Editing a minibinder against a DUF995 domain-containing protein

The target was a DUF995 domain-containing protein from the Rhizobium/Agrobacterium group.

Target sequence: MFKHSTFAPLIAVALFCLPAGAQAESFKSLTGQGYAVGPLAKNKAGIWGWTFMKSGTRYFCEMKVGVAYSGKEGMIGFTSSGRTISIDRGTYEANIGGPDASLPQYEDLKAGRLRASDVGSCRKQA

Starting binder sequence: QSLRELFRRMLRKLLESNGLPISESQFEEIFERLFRKARRLARREGSSGGSSKESRRKIVREFFRALIDAFDP

All structures and binding effects described here are computed predictions, and none was measured.

The first design carried D72N, in the loop at the binder's C-terminal end, and came out behind the starting sequence in the prediction. The edit removed a negative charge while keeping the side chain's size. Neither version could be placed on the target with confidence, so no particular contact explained the difference. The starting sequence remained the incumbent.

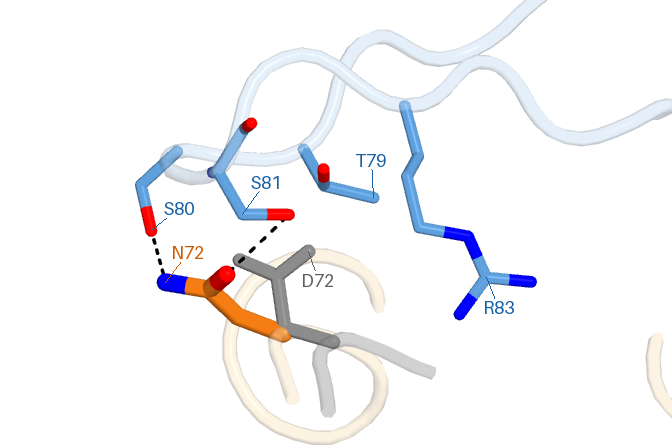
The binder's D72N edit near target Thr79, Ser80, Ser81 and Arg83, with the old side chain in gray, the new one in orange and target residues in blue. In every panel, a dashed line is a polar contact in that particular model; the text counts only contacts that most of the models share.

R65A, in the binder's third helix, left the prediction essentially unchanged. Cutting a long, positively charged side chain back to a methyl group left the binding mode as uncertain as before, and the edit was not kept.

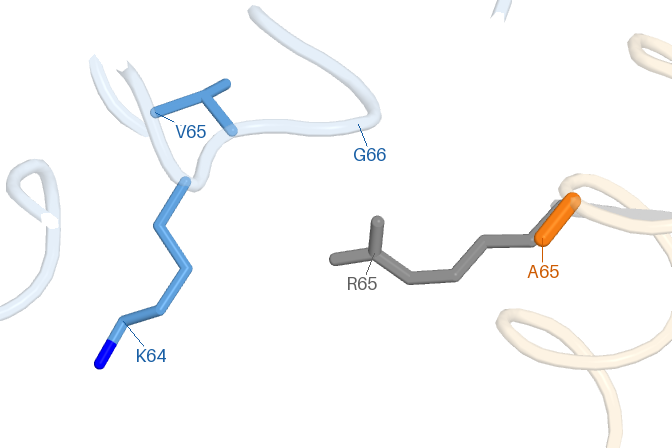
R65A on the binder, shown with target Lys64, Val65 and Gly66.

With F64Y, also in the third helix, the modelled interface improved greatly. The binder had lacked a reliable pose with Phe64, but it now settled on the target, with Tyr64 packed against target Tyr92 and hydrogen-bonded to target Asn95, both helical residues. Tyrosine differs from phenylalanine only by a hydroxyl, so the likely explanation was that it offered a partner to the asparagine's amide while keeping a ring for aromatic packing. This design became the incumbent.

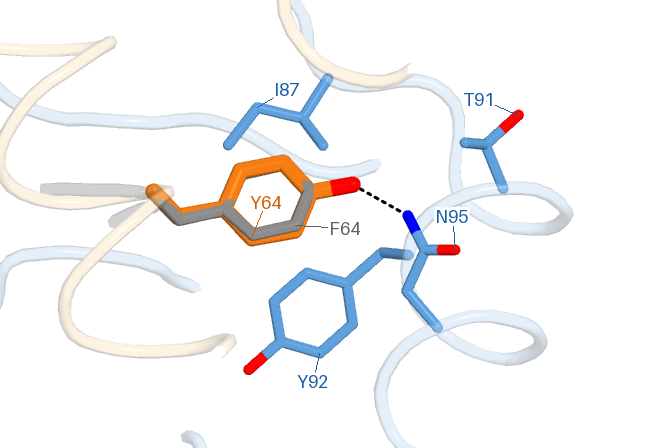
F64Y on the binder beside target Ile87, Thr91, Tyr92 and Asn95.

Adding D69E, further along the same helix, put the design ahead in the prediction. Binder Asp69 had hydrogen-bonded to both the backbone and the side chain of Ser80, in a target loop. Glu69 kept those bonds and also packed against the serine, although binder Asp72 gave up its own bond to the Ser80 backbone. The extra methylene probably let the acid sit more snugly against the loop. The incumbent now carried F64Y+D69E.

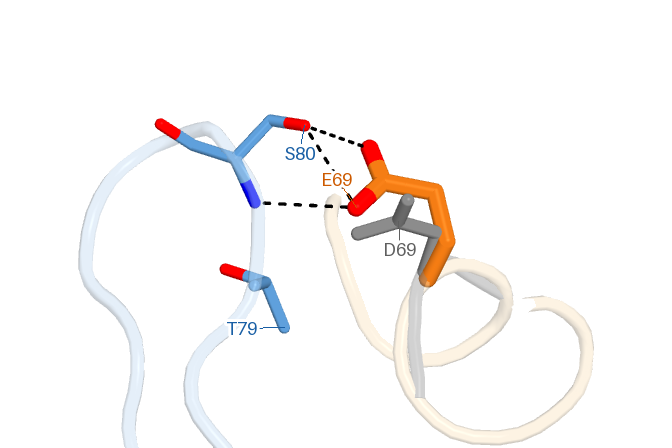
The binder's D69E edit with target Thr79 and Ser80.

The modelled interface deteriorated sharply with V60T. Val60, in the binder's third helix, packed on target Asn95 and Ile96, and threonine, which has almost the same shape, touched the same residues. Elsewhere, binder Met10 came onto Asn95 and Asp72 regained its bond to the Ser80 backbone. The contacts alone did not account for the loss, but a hydroxyl pressed against a hydrophobic side chain without a bonding partner would be costly. Valine stayed.

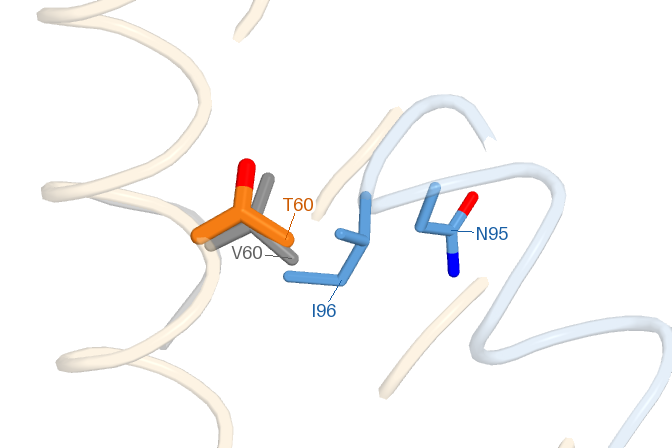
V60T on the binder, next to target Asn95 and Ile96.

The design with R57K came out about level with the incumbent. Arg57, earlier in the binder's third helix, had packed on target Ile96 and hydrogen-bonded to its backbone. Lysine kept the packing and the positive charge but lost the bond, which suggested that this bond contributed little. The edit was not carried forward.

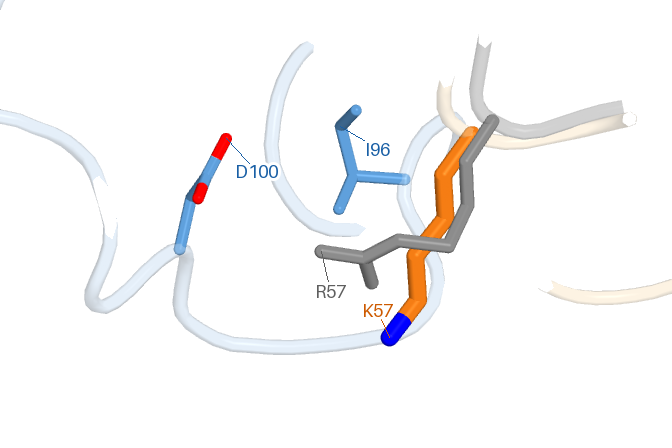
R57K on the binder, drawn with target Ile96 and Asp100.

R61V likewise made no appreciable difference to the prediction. Binder Arg61, a helical turn along, had formed a salt bridge with Asp100 in a target loop, whereas valine only grazed target Ile96. Salt bridges open to solvent often contribute little, because water serves both charges nearly as well, and that may have been the case here. The incumbent kept its arginine.

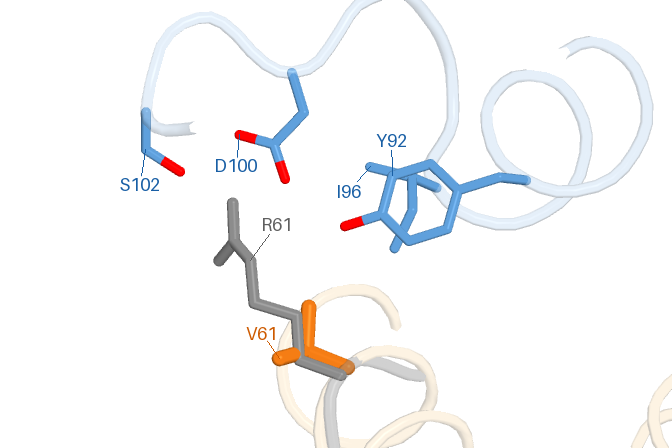
The binder's R61V edit among target Tyr92, Ile96, Asp100 and Ser102.

I68L, in the third helix, fell far behind in the prediction. Binder Ile68 lay against the target's strand residues Gly77, Phe78, Thr79 and Ile85, and against the nearby Ile87. Leucine lost Thr79 and Ile87 and reached toward target Gly66 instead. Binder Tyr64 moved onto Ile87 but lost its bond to Asn95, and Glu69 lost its bonds to Ser80. Moving the branch point by one carbon apparently changed how the helix sat, so hydrophobicity alone was not enough. The edit was dropped.

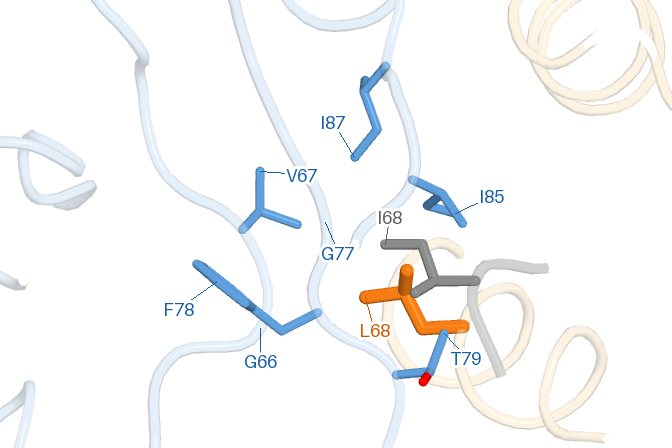
I68L on the binder against target Gly66, Val67, Gly77, Phe78, Thr79, Ile85 and Ile87.

With N18T, in the binder's first helix, the modelled interface deteriorated severely. Asn18 had packed on target Ser86 and hydrogen-bonded to the backbone of that strand residue, while threonine made no stable contact. Binder Lys13 also came off target Asp88, Leu14 off Ile87 and Ile68 off Ile85, and new contacts around target Asn95, Ile96 and Pro99 did not compensate. The asparagine's amide seemed to hold the first helix against the strand, and it was retained.

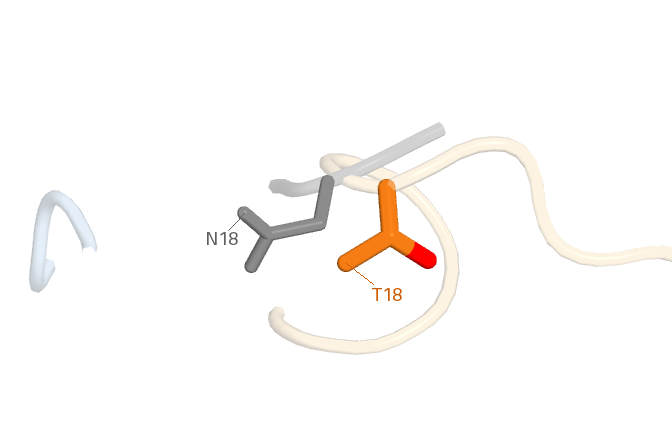
The binder's N18T edit, with the old binder laid onto the new pose and no target residue close enough to draw.

The design carrying F71W came out well behind the incumbent in the prediction. Phe71, at the end of the binder's third helix, packed on target Ile85, and its backbone hydrogen-bonded to target Arg83. Tryptophan kept Ile85 and added Thr79, but the backbone bond disappeared, as did the bonds from binder Tyr64 to Asn95 and from Glu69 to the Ser80 backbone. A new salt bridge between binder Asp72 and Arg83 did not rescue it. The larger ring probably displaced the helix, and the incumbent stood.

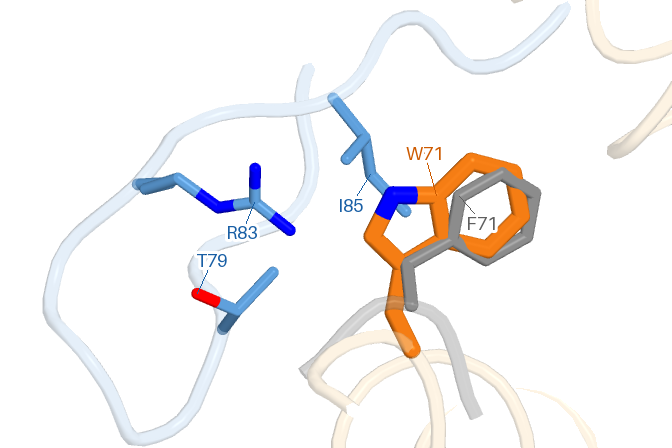
F71W on the binder with target Thr79, Arg83 and Ile85.

Y64K sent the design far behind in the prediction. Binder Tyr64 had packed on target Tyr92 and bonded to Asn95, and with lysine there the complex no longer had a dependable pose. Lysine can donate hydrogen bonds, but it is flexible and charged and has no ring. Since phenylalanine had also left the pose uncertain, the site appeared to need the ring and the hydroxyl together. Tyr64 was kept.

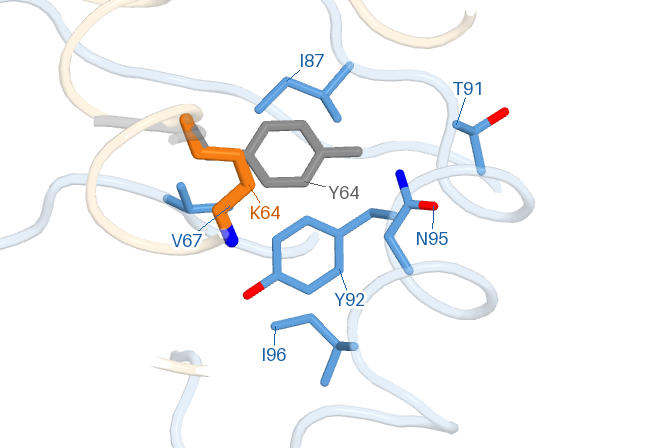
The binder's Y64K variant laid onto the earlier design's pose, with target Val67, Ile87, Thr91, Tyr92, Asn95 and Ile96.

F71I caused a large deterioration in the modelled interface. Isoleucine still packed on target Ile85, but the binder's backbone bond to Arg83 was lost, just as with tryptophan. Binder Ile68 also left target Phe78, and Asp72 lost its packing on Ser81 and its bond to that residue's backbone. With both a larger and a smaller hydrophobic residue faring badly, phenylalanine's particular shape seemed to position this end of the binder. The edit was not adopted.

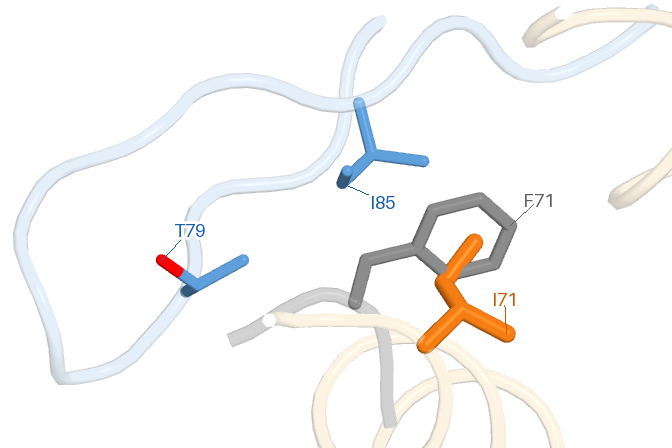
F71I on the binder beside target Thr79 and Ile85.

D72N was then made on the F64Y+D69E incumbent, and came out far behind in the prediction. Here the binder's Asp72 packed on target Thr79 and Ser81, hydrogen-bonding to both side chains and to the Ser81 backbone. Asparagine only brushed these residues and Arg83. A carboxylate accepts hydrogen bonds through both oxygens, which suits a cluster of hydroxyl and backbone donors, and the neutral amide was presumably a poorer match. Aspartate stayed.

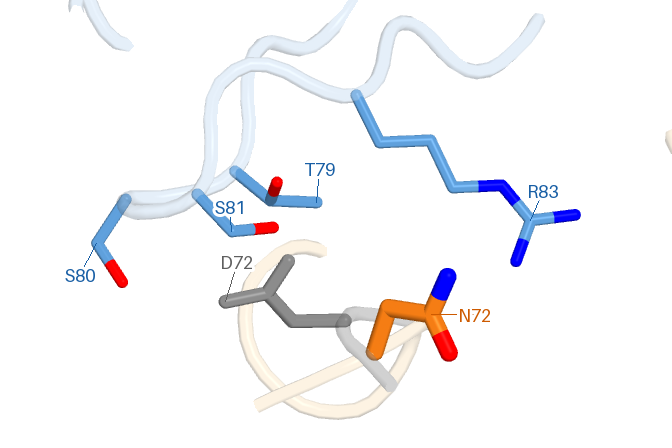
D72N in the F64Y+D69E binder, with target Thr79, Ser80, Ser81 and Arg83.

At the binder's C-terminal residue, P73L made the modelled interface deteriorate markedly. Pro73 had rested on target Arg83, but leucine found no lasting contact. Binder Glu69 also stopped packing on Ser80, while Asp72 picked up a bond to that serine's backbone. Proline's ring restricts the chain, and it may have held the tail in a useful shape as well as providing a packing surface. It remained in the incumbent.

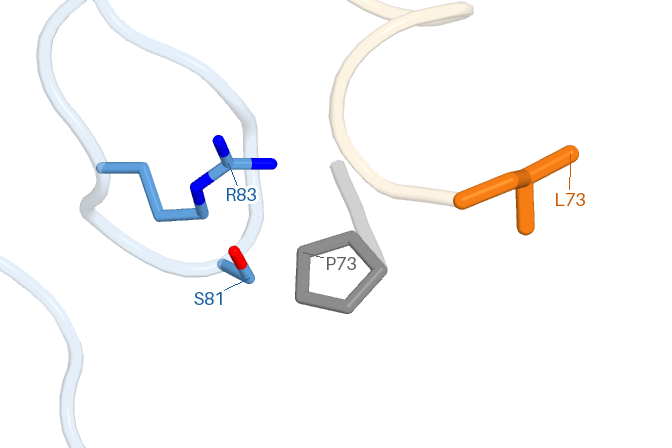
The binder's P73L edit near target Ser81 and Arg83.

The design with N18S ended up far behind in the prediction. Serine in the binder's first helix kept neither the packing on target Ser86 nor the bond to its backbone. Binder Lys13 lost target Asp88 and Thr91, and Leu14 lost Ile87, while Arg57 and Arg61 gained contacts with target Pro99 and Ile96. As with threonine, a short hydroxyl side chain seemed unable to stand in for the amide, and the edit was discarded.

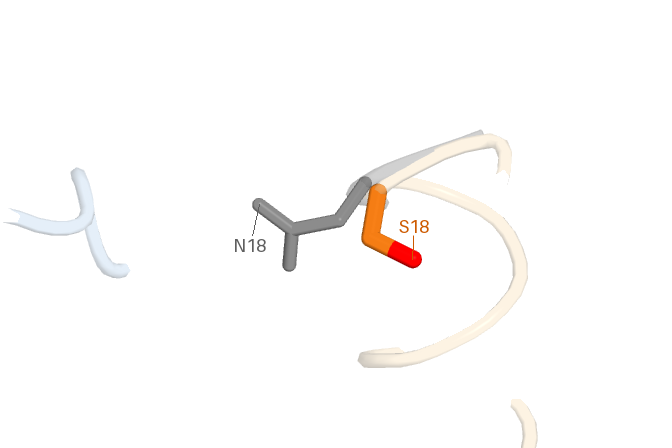
N18S on the binder, with the old binder laid onto the new pose and no target residue within drawing range.

With N18L, the modelled interface deteriorated by a wide margin. Leucine did reach the target, packing on Ile85 and Ile87, but it could not make asparagine's bond to the Ser86 backbone. Binder Lys13 again lost Asp88, Leu14 lost Ile87, and Phe71 lost Ile85. Taken together, the replacements at this position suggested a need for both reach and hydrogen bonding, which hydrophobic contact did not replace. The incumbent was unchanged.

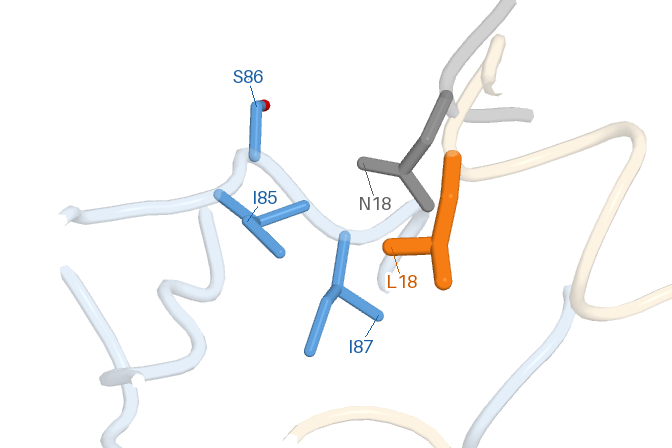
The binder's N18L edit against target Ile85, Ser86 and Ile87.

I68G left the design a long way behind in the prediction. Binder Ile68 had covered the target's strand surface from Gly77 across to Ile85, and glycine made only a glancing contact with Thr79. The neighbouring binder Glu69 lost its hold on Ser80 altogether. Glycine probably left a gap and may have loosened the helix too. Alongside the leucine result, this pointed to a site that needed filling with a specific shape, and isoleucine was kept.

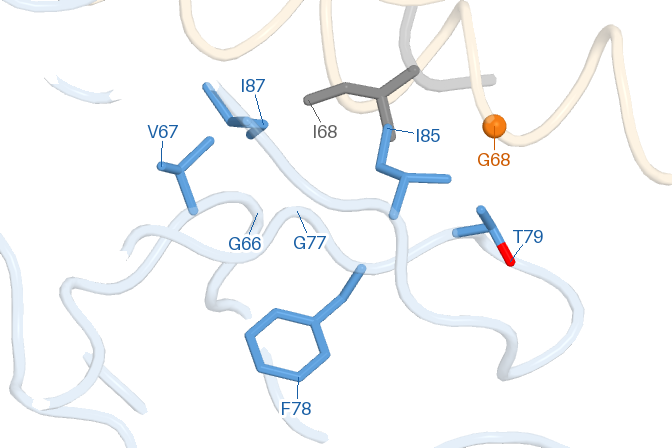
I68G on the binder, shown with target Gly66, Val67, Gly77, Phe78, Thr79, Ile85 and Ile87.

The modelled interface deteriorated substantially with E69A. Binder Ala69 still hydrogen-bonded to target Ser80 through its backbone, but glutamate's side-chain bonds and packing were gone, and binder Ile68 came off Thr79. Aspartate had supported the side-chain bonds and glutamate had added packing, so the position appeared to benefit from both an acidic group and length. The edit was not kept.

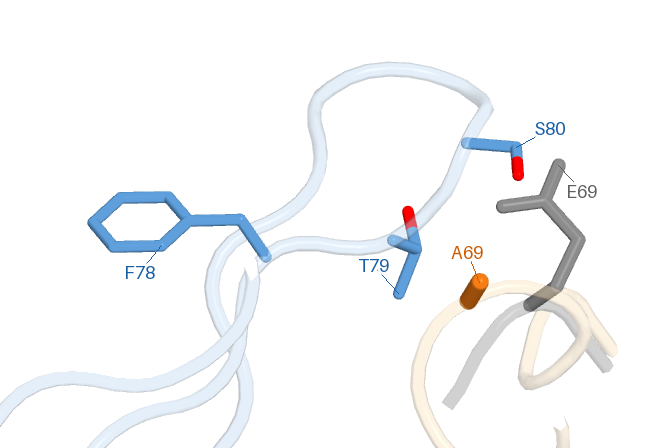
The binder's E69A edit with target Phe78, Thr79 and Ser80.

The best design overall was F64Y+D69E. It came out far ahead of the starting sequence in the prediction and, unlike that sequence, had a confidently modelled interface.

Final binder sequence: QSLRELFRRMLRKLLESNGLPISESQFEEIFERLFRKARRLARREGSSGGSSKESRRKIVREFYRALIEAFDP

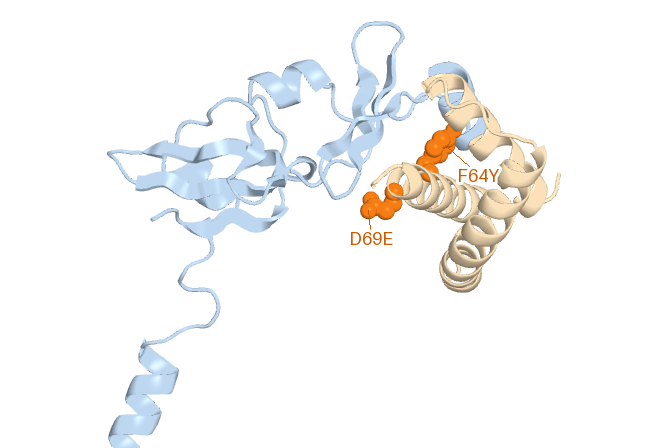
The whole final complex, with the target in pale blue, the binder in pale orange and the changed side chains, Tyr64 and Glu69, as orange spheres.

The predictions favored a binder whose third helix spans the target's helical and strand surfaces with closely fitted side chains. On the helical side, that meant tyrosine at binder position 64, with a ring for target Tyr92 and a hydroxyl for Asn95, and nonpolar valine at 60 against Asn95 and Ile96. On the strands, it meant isoleucine at 68 and phenylalanine at 71. Around target Thr79, Ser80 and Ser81, the predictions preferred acidic hydrogen-bond acceptors, glutamate at binder position 69 and aspartate at 72, followed by Pro73 against target Arg83. In the first helix they favored asparagine at 18, bonded to the target's Ser86 backbone and apparently keeping binder Lys13 and Leu14 in contact.

Binder positions 57 and 61 tolerated the replacements tried, even at the cost of a hydrogen bond or salt bridge. The predictions disfavored a polar group at 60, loss of the ring or hydroxyl at 64, changes of size or branching at 68 and 71, removal of the acids at 69 and 72, and replacement of Asn18 or Pro73. New contacts elsewhere did not make up for those changes.